Designing a small binder for an alpha/beta hydrolase domain

What does this site ask of a binder? The target is an AB hydrolase-1 domain-containing protein from Mycobacteriaceae, and its surface here is a mixture. A greasy strand edge sits beside histidines that offer polar groups, and a glycine-containing loop runs into a patch of arginines. A binder must cover the greasy part, satisfy the polar groups and still fit closely. Every structure and every effect below is computed, resting on how a prediction model rates the interface, and none is measured.

Target sequence: MEYAPGRSIDLFGAPCDPTVLLWHGTQKDARRTVRTLANLLADRGLGVAVPDWDSHSDDGGRSDLLLSVDYARSWSEKPDGLVLVGWSLGGVAAAGLTMDAADHGLVLAHTVCLAGAFMVPDPISGTNVTDRLGGSRARYNASADRYEPADDPDTEGVADVVADHVATAAGVTQAG

Starting binder sequence: MKKYHVALETENGITFIIEVPLTKDELEELKNIEVSFDDDEDSSPKQKKVKKKVLKEFRKILQ

A model of the two together, with the target as the first chain:
């Protein structure tokens, strides 16, 4: 599939399910680097849209990312219920767009950032996300309440933990 | 009350961007603390109040 001329997007799951828009990191056109996560999300009953985008283009990937939002909203039967998930620089963009969502006429249900260091400019707005977040980087200690942190270097193990958190946020129950 | 976007990072490096209703004073306090489920006896009453507000919004995501 293409979300714009020459701009590829992979679709997983069904448009009737809650939809995740999943942005890869800084590597040009790297939708394959997050394919394992996309499959794990789809296994949990989510629709997943995974666009290629180019953070090294003349506009830093701004048009790629915004066009991919338009496409995911048009594909999904729940266009105001998108869950935005970004890896690394894609996470910086996801945080920035979430803060600017109203300016873009967007309603996003949830936003999750993976391996995000918010010290770089957001590709969409060009602004520093850290300066704009109300609380800097508040941390919470999940180990006190529920499950052991995923400290296994196995990429599949990390992706499995991420998929569980995203599915829970999206309202797709794993267990009662 | 105004809502602010807060980045809440779990120990495994997953960050949620959540909206939390905070006063300006509470927002400023949040910049100087680490939010955790564990009660910290060193936390002031103001810090404990801010932590509770953040965790309340985060629990809505978790159910």
């Amino acid at each position: 599939m293409e979300y714009a001329p020459g701009r590829s997007i992979d679709l997983f799951g069904a448009p009737c399910d809650p939809t995740v828009l999943l942005w890869h990191g800084t590597q040009k056109d790297a939708r394959r680097t997050v394919r394992t996560l996309a499959n794990l999300l789809a296994d949990r009953g989510l629709g997943v849209a995974v666009p290629d985008w180019d953070s090294h283009s003349d506009d830093g990937g701004r048009s790629d990312l915004l066009l991919s939002v338009d496409y995911a909203r048009s594909w999904s039967e729940k266009p105001d219920g998108l869950v935005l998930v970004g890896w690394s620089l894609g996470g910086v963009a996801a945080a920035g767009l979430t803060m600017d969502a109203a300016d873009h006429g967007l309603v996003l249900a949830h936003t999750v950032c993976l391996a995000g260091a918010f010290m770089v400019p957001d590709p969409i707005s060009g602004t520093n996300v850290t300066d704009r977040l109300g609380g800097s980087r508040a941390r919470y200690n999940a180990s006190a309440d529920r499950y052991e942190p995923a400290d296994d270097p196995d990429t599949e193990g990390v992706a499995d933990v991420v998929a569980d958190h995203v599915a829970t946020a999206a309202g797709v129950t794993q267990a009662g | 009350m105004k809502k602010y976007h807060v980045a809440l990072e779990t120990e495994n490096g997953i960050t949620f961007i959540i909206e939390v209703p905070l006063t300006k004073d509470e927002l400023e306090e949040l910049k100087n603390i680490e939010v955790s489920f564990d009660d910290d006896e060193d936390s002031s009453p103001k810090q404990k109040k801010v932590k509770k507000k953040v965790l309340k919004e985060f629990r809505k995501i978790l159910q």

How does the starting binder sit? In the model, its second strand pairs backbone to backbone with the target's Thr111 and Cys113, its first strand runs along the loop from Gly134 to Tyr140, and its C-terminal helix lies near Tyr140 and Ala169. This is the first parent sequence. Each variant is compared with the parent sequence of the moment, which changes only when a variant improves on it.

1. What would you expect if p.Val6His, p.Glu9Asn, p.Phe37Gln and p.Asp38Tyr were applied to the binder and then tested against the target? Val6 only grazes the target's Gly135, Glu9 pairs through its backbone with Ala138 and Tyr140 and lies on Arg139, Phe37 rests on Tyr140, and Asp38 sits loosely by Asn141. Expect roughly unchanged binding, by prediction, so the parent sequence stays. Gln37 now hydrogen-bonds to the backbone of Gly135 and Ser136, and Tyr38 to Arg137, while His6 and Asn9 make only loose contacts. The new polar contacts may offset the lost ones, though the whole pose differs.

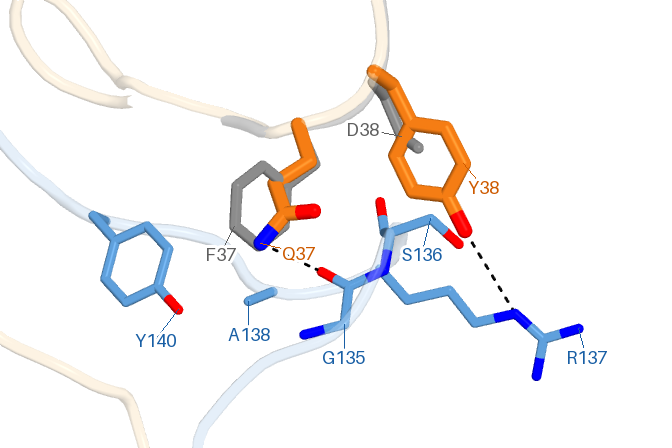
Close-up of p.Phe37Gln and p.Asp38Tyr, old side chains gray and new ones orange, with the target's Gly135, Ser136, Arg137, Ala138 and Tyr140 in blue and the old binder laid onto the new pose. These views use one predicted model apiece and draw its polar contacts as dashes; the discussion ignores those that don't recur across predictions.

2. Suppose p.Leu8Gly, p.Ile14Leu, p.Phe16Tyr and p.Ile61Val were present. Would this binder become a poorer predicted binder of the target? Leu8 rests on Ala138 and Tyr140, Ile14 on Leu114, Val161, Val162 and His165, Phe16 on Val112 and His165, and Ile61 on Ala169. No, it is predicted to be about as good as before, and the parent sequence is kept. Gly8 and Val61 hold the target only loosely, but Leu14 stays among greasy residues and Tyr16 gains a hydrogen bond to His165. That bond may make up for the trimmed side chains.

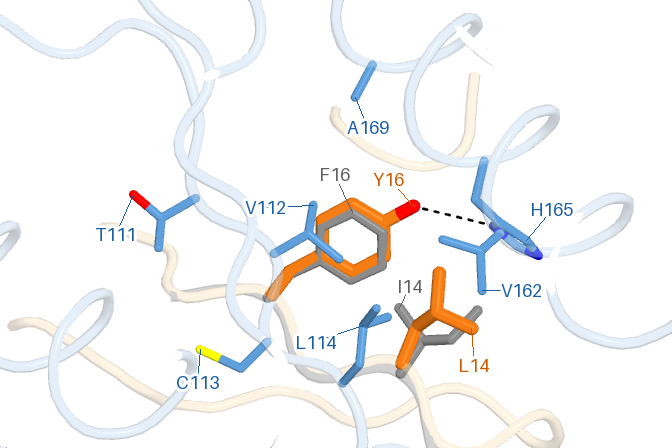
Close-up of p.Ile14Leu and p.Phe16Tyr with the target's Thr111, Val112, Cys113, Leu114, Val162, His165 and Ala169.

3. How does p.Asn12Gln look for binding? Asn12 lies in the turn between the binder's first two strands, with only slight contact to the target's Tyr147, Pro149, Val161 and His165. Promising: predicted binding improves, and the variant becomes the parent sequence. Gln12 settles against Val161. Its side chain is longer by one carbon with the same amide end, so extra reach is the likely reason.

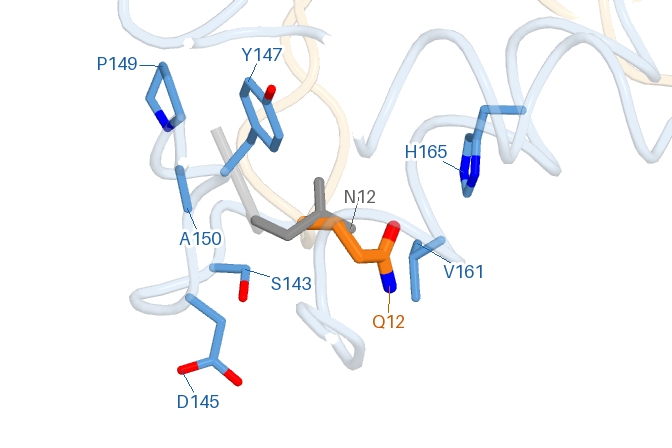
Close-up of p.Asn12Gln with the target's Ser143, Asp145, Tyr147, Pro149, Ala150, Val161 and His165.

4. Would the p.Glu9Met variant be predicted to bind the target better or worse than the parent sequence? In this parent, Glu9 forms salt bridges with the target's Arg137 and Arg146, and its backbone pairs with Ala138 and Tyr140. Neither; the prediction is about the same, and Glu9 stays. Met9 gives up both salt bridges but lies against Arg139 and keeps the backbone pairing with Tyr140. That contact may repay the lost charge, which suggests the salt bridges are worth little here.

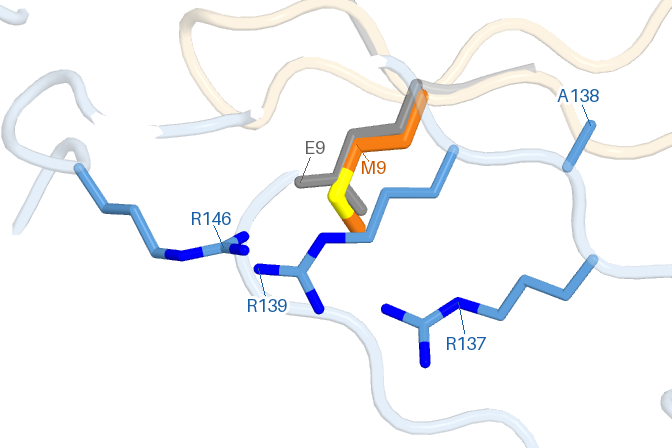
Close-up of p.Glu9Met with the target's Arg137, Ala138, Arg139 and Arg146.

5. Is the variant with p.Ala7Ile, p.Lys31Gln, p.Ile61Met and p.Leu62Tyr a poorer predicted binder of the target than the parent sequence? Ala7 touches Arg137, Lys31 lies on Gly135, Ile61 on Ala169, and Leu62 on His165 and Thr168. Yes, a far poorer binder by prediction, and none of the four is kept. The model cannot place this variant reliably, so there are no new contacts to read. Ile7 is bulkier than Ala7 and may crowd the strand, but nothing here separates it from the other three.

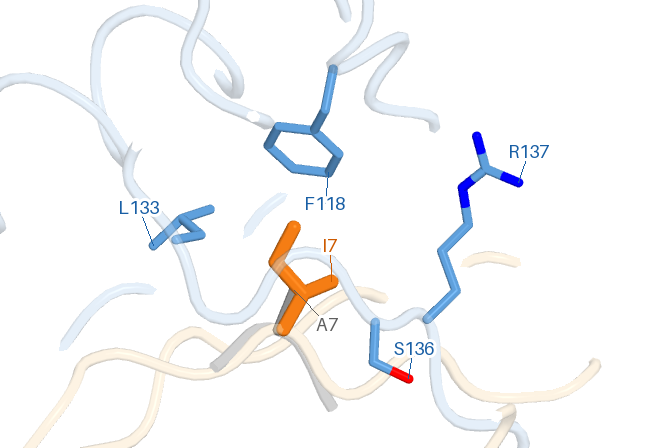
Close-up of p.Ala7Ile with the target's Phe118, Leu133, Ser136 and Arg137.

6. What would you expect if p.Ile33Tyr and p.Leu62Tyr were applied to the binder and then tested against the target? Ile33 brushes Ser136 and Arg137, and Leu62, near the end of the last helix, covers His165 and Thr168. Expect much stronger binding, by prediction; both substitutions are carried forward. Tyr62 hydrogen-bonds to His110 and lies over His110, His165 and Ala169, whereas Tyr33 still only skims the loop. The binder shifts, bringing Val6 onto Gly134 and Ala7 onto Phe118 and Leu133, while Ile14 leaves Val162 and His165. Tyrosine's mix of ring and hydroxyl plausibly suits the histidines, though the pair is untested separately.

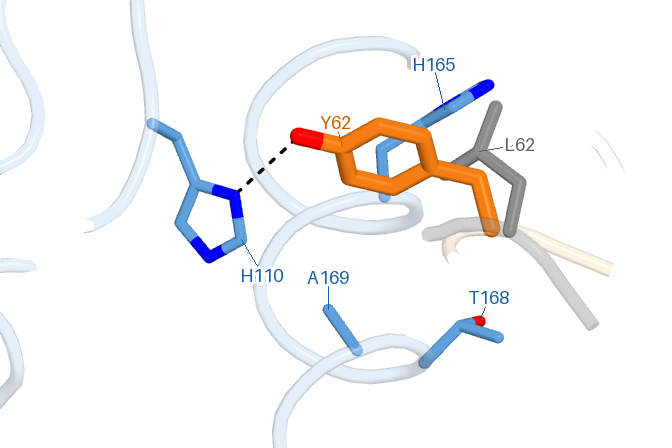
Close-up of p.Leu62Tyr with the target's His110, His165, Thr168 and Ala169.

7. Suppose p.Tyr62Phe were present. Would this binder become a poorer predicted binder of the target? Tyr62 holds His110 by a hydrogen bond and covers His110, His165 and Ala169. Yes, a far poorer one by prediction, so Tyr62 stays. Phe62 rests on His165 and Thr168 and no longer reaches His110, and Ala7 comes away from Phe118 and Leu133. The substitution removes only a hydroxyl, so losing its hydrogen bond is the likely cause.

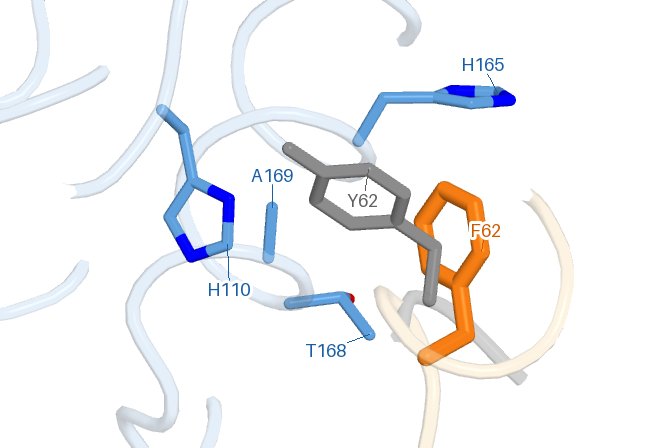
Close-up of p.Tyr62Phe with the target's His110, His165, Thr168 and Ala169.

8. How do p.Glu9Gln, p.Ile14Thr, p.Tyr33Arg and p.Lys60Leu look for binding? Glu9 now has no steady contact, Ile14 is buried against Leu114, Val158 and Val161, Tyr33 skims Gly135, Ser136 and Arg137, and Lys60 grazes Val172. Poor; predicted binding deteriorates sharply, and the parent sequence stands. No dependable pose emerges. Thr14 is smaller and more polar than the greasy surroundings favor, which makes it a reasonable suspect, but the four changes came together.

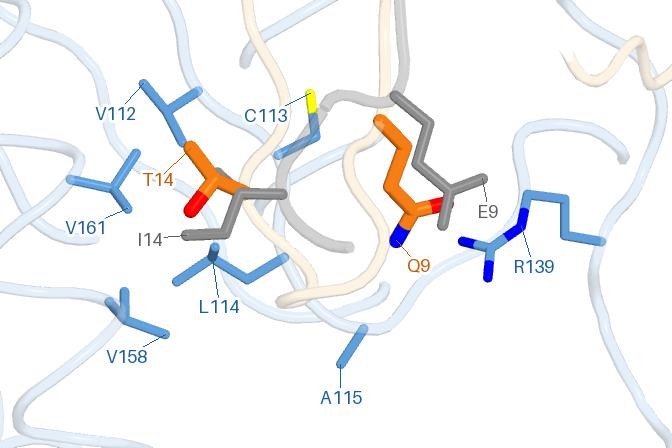
Close-up of p.Ile14Thr and p.Glu9Gln, laid onto the earlier design's pose, with the target's Val112, Cys113, Leu114, Ala115, Arg139, Val158 and Val161.

9. Would the variant with p.Val6His and p.Tyr33Glu be predicted to bind the target better or worse than the parent sequence? Val6 lies on Gly134, and Tyr33 lightly touches Gly135, Ser136 and Arg137. Worse than the parent sequence, by a wide predicted margin, so neither is adopted. Again the variant has no trustworthy placement. Charge alone does not explain the result, since Glu33 would be near a positive Arg137, and the two substitutions cannot be told apart.

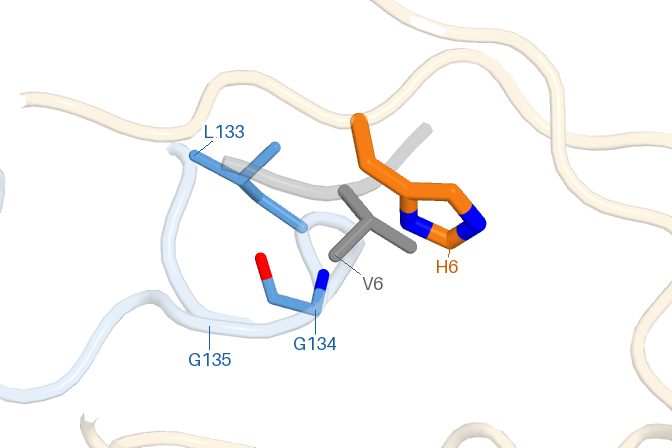
Close-up of p.Val6His, laid onto the earlier design's pose, with the target's Leu133, Gly134 and Gly135.

10. Is the variant with p.Pro21Glu, p.Asp25Glu, p.Leu27Lys and p.Phe58Tyr a poorer predicted binder of the target than the parent sequence? Pro21 and Asp25 have no steady contact, Leu27 grazes Arg132, Leu133 and Gly134, and Phe58 lies on His165. No, it is predicted to be a better binder, and all four substitutions join the parent sequence. Lys27 hydrogen-bonds to the backbone of Asp131 and lies along Arg132, while Tyr58 keeps its place on His165 and adds a hydrogen bond. Backbone pairing also appears between Gly13 and Ala115 and between Asn32 and Ser136. The new polar contacts probably help, but the credit cannot be divided.

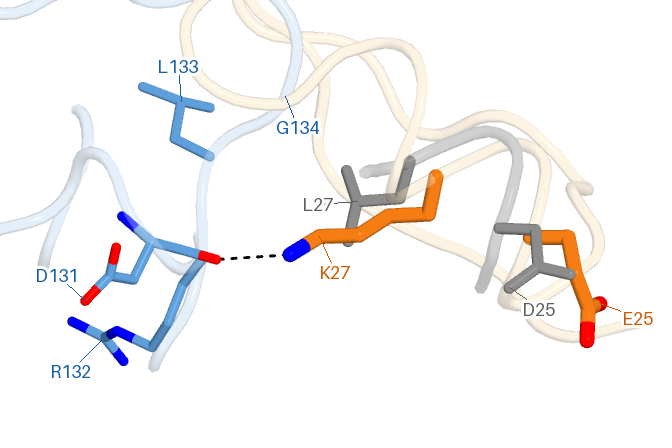
Close-up of p.Leu27Lys and p.Asp25Glu with the target's Asp131, Arg132, Leu133 and Gly134.

11. What would you expect if p.Ala7Val and p.Tyr62Phe were applied to the binder and then tested against the target? Ala7 touches Leu133 and pairs through its backbone with Gly134, and Tyr62 keeps its hydrogen bond to His110. Expect much weaker binding, by prediction; the parent sequence is unchanged. The model finds no settled pose. Loss of the Tyr62 hydroxyl, costly by itself in the earlier parent, may account for much of this, and what Val7 adds is unknown.

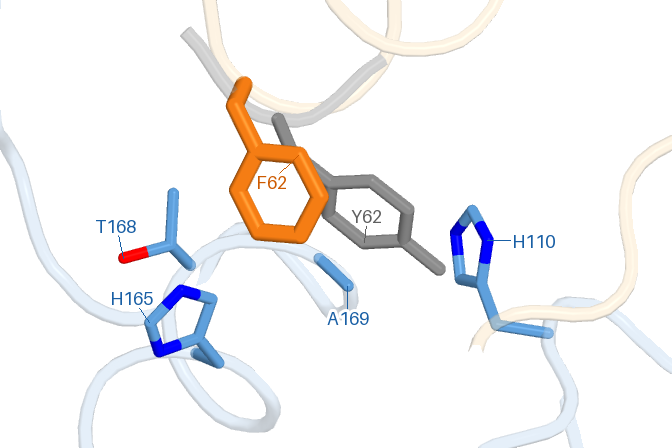
Close-up of p.Tyr62Phe, from the variant that also carries p.Ala7Val, with the target's His110, His165, Thr168 and Ala169.

12. Suppose p.Val6Asp, p.Glu9Lys, p.Leu30Phe and p.Glu34Val were present. Would this binder become a poorer predicted binder of the target? Val6 lies on Gly134, Glu9 has no steady contact, Leu30 covers Gly134 and pairs through its backbone with Gly135, and Glu34 forms a salt bridge with Arg139. Yes, a far poorer one by prediction, and all four are dropped. The pose changes: Asp6 hydrogen-bonds to Tyr140 and to the backbone of Ser143, Lys9 pairs by its backbone with Arg139, Phe30 merely skims Tyr140, and Val34 rests on Arg137. Uncharged Val34 cannot keep the salt bridge, which may be part of the cost.

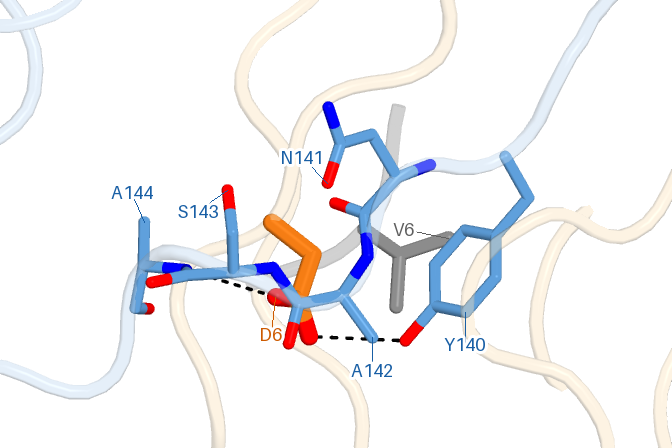
Close-up of p.Val6Asp with the target's Tyr140, Asn141, Ala142, Ser143 and Ala144, the old binder laid onto the new pose.

13. How do p.His5Ile, p.Gln12Asp, p.Lys27Val and p.Ile61Tyr look for binding? His5 covers Thr98 and Met99 and pairs through its backbone with Gly134, Gln12 lightly touches Ser143, Arg146 and Tyr147, Lys27 bonds to the backbone of Asp131, and Ile61 grazes Thr168 and Ala169. Poor; predicted binding falls steeply, and the parent sequence remains. There is no reliable pose to inspect. Val27 cannot form the hydrogen bond that Lys27 makes, one plausible loss among four untangled changes.

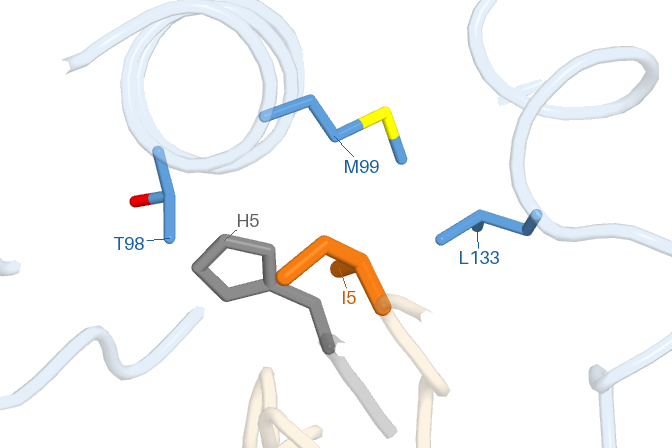
Close-up of p.His5Ile with the target's Thr98, Met99 and Leu133.

14. Would the p.Tyr62Phe variant, now in the newer parent, be predicted to bind the target better or worse than the parent sequence? Tyr62 still bonds to His110 and covers His110, His165 and Ala169. Worse, and by a large predicted margin, so Tyr62 is retained. Phe62 sits on Thr168 and Ala169, away from both histidines. Gly13 loses its backbone pairing with Ala115, although Gln12 regains Val161. The missing hydroxyl is again the likeliest reason, even with Tyr58 nearby.

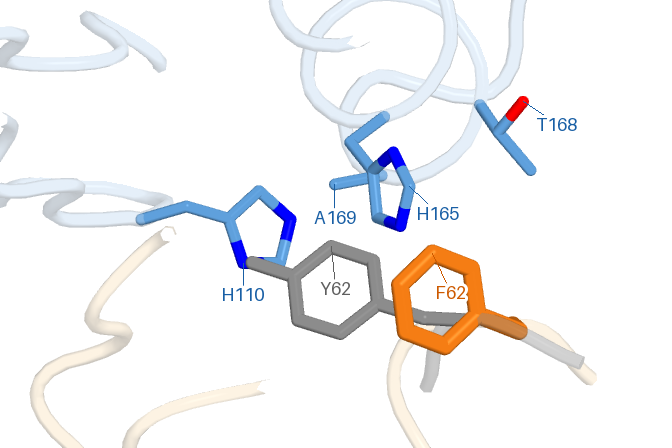
Close-up of p.Tyr62Phe in the newer parent, with the target's His110, His165, Thr168 and Ala169.

15. Is the variant with p.Ala7Arg and p.Leu30Phe a poorer predicted binder of the target than the parent sequence? Ala7 touches Leu133 and pairs with Gly134, and Leu30 covers Gly134 and pairs with Gly135, both pairings through the backbone. Yes, a far poorer binder by prediction, and neither change is kept. Arg7 reaches Phe118 and Leu133 and hydrogen-bonds to the backbone of Gly134, yet Phe30 makes only loose contact, His5 loses its pairing with Gly134, and Val6 leaves that glycine. The larger side chains probably disturb a close fit along this loop.

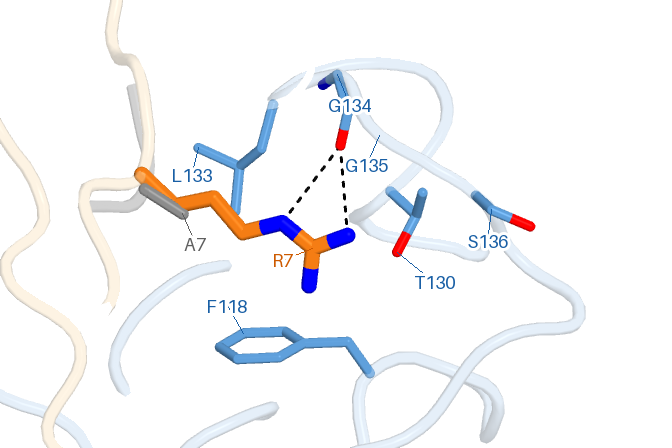
Close-up of p.Ala7Arg with the target's Phe118, Thr130, Leu133, Gly134, Gly135 and Ser136.

16. What would you expect if p.Ile14Leu and p.Tyr62Phe were applied to the binder and then tested against the target? Ile14 is buried against Leu114, Val158 and Val161, and Tyr62 bonds to His110. Expect weaker binding, by prediction, a plain drop rather than a large one; the parent sequence holds. Leu14 finds Val112, Leu114, Val162 and His165, and Phe62 covers His165, Thr168 and Ala169, but the backbone pairings of Gly13 with Ala115 and Asn32 with Ser136 disappear. The lost hydroxyl likely dominates, since Leu14 remains in greasy company.

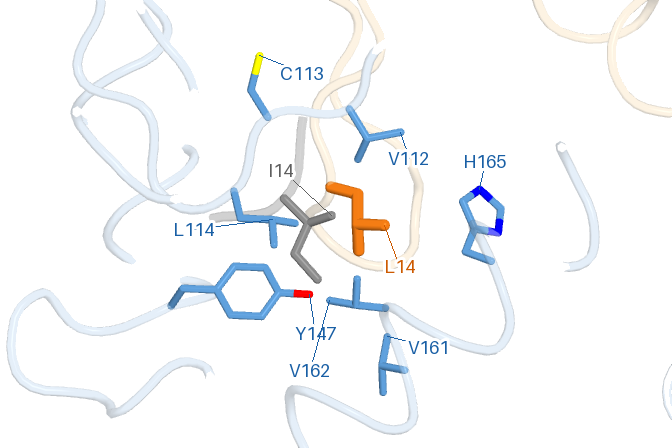
Close-up of p.Ile14Leu with the target's Val112, Cys113, Leu114, Tyr147, Val161, Val162 and His165.

17. Suppose p.Ala7Glu and p.Lys27Tyr were present. Would this binder become a poorer predicted binder of the target? Ala7 sits on Leu133 with its backbone paired to Gly134, and Lys27 bonds to the backbone of Asp131 and lies along Arg132. Yes, a far poorer one by prediction, and the parent sequence is left as it was. The variant has no dependable pose. Glu7 puts size and charge where a small, greasy side chain fits, a likely problem, though Lys27 is lost at the same time.

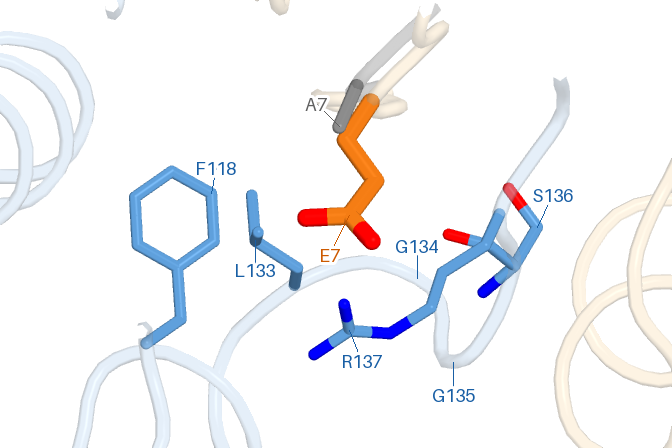
Close-up of p.Ala7Glu with the target's Phe118, Leu133, Gly134, Gly135, Ser136 and Arg137.

Which design is the best overall? It is the parent sequence that stands after the last variant, carrying p.Asn12Gln, p.Pro21Glu, p.Asp25Glu, p.Leu27Lys, p.Ile33Tyr, p.Phe58Tyr and p.Leu62Tyr. It is predicted to bind far better than the starting binder.

Final binder sequence: MKKYHVALETEQGITFIIEVELTKEEKEELKNYEVSFDDDEDSSPKQKKVKKKVLKEYRKIYQ

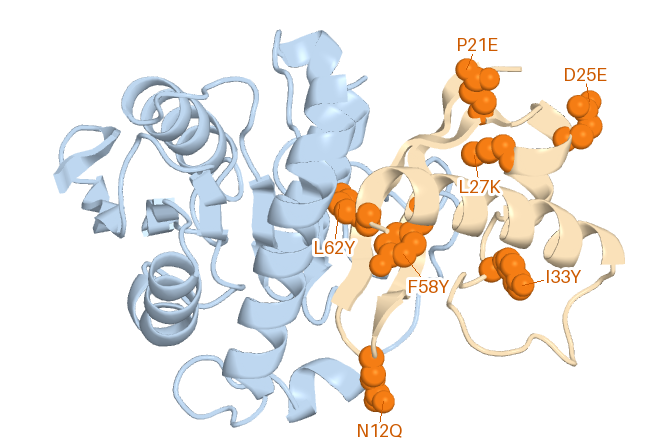
The whole final complex, target pale blue and binder pale orange, with the side chains that differ from the start shown as orange spheres.

What, then, does this target want from a binder? Above all, the predictions favor tyrosine at position 62, where a ring covers His110 and His165 and a hydroxyl bonds to His110. Phenylalanine there is predicted to be worse every time, alone or in company. Tyr58 offers His165 similar chemistry, and Lys27 reaches the backbone of Asp131, but these two arrived together and their shares are unknown.

What belongs in the middle of the interface? The predictions favor greasy side chains at positions 14, 16 and 17, against the strand from Val112 to Leu114 and the helix carrying Val158 and Val161. Leucine at 14 and tyrosine at 16 appear tolerable in the one early variant that joined them, while threonine at 14 appears only in a failed group. The backbone pairing of Thr15 and Ile17 with Cys113 and Thr111 is worth preserving.

What suits the glycine loop? A small residue at position 7 is the safer choice: isoleucine, valine, arginine and glutamate all appear in variants predicted to be far worse, though never alone. Leu30 likewise looks preferable to phenylalanine, with the same caution. Near the charged residues, Glu34 pairs with Arg139 and Lys31 with Asp131, and both are sensible to keep. Position 9 is more forgiving, since methionine matches glutamate there in an early parent.

What should a designer avoid? The predictions advise against removing the hydroxyl at 62, adding bulk or charge at 7, and placing polar groups against the greasy strand. A new hydrogen bond is no guarantee either, as Arg7 and Asp6 show: each gains one in a variant that is predicted to bind far worse.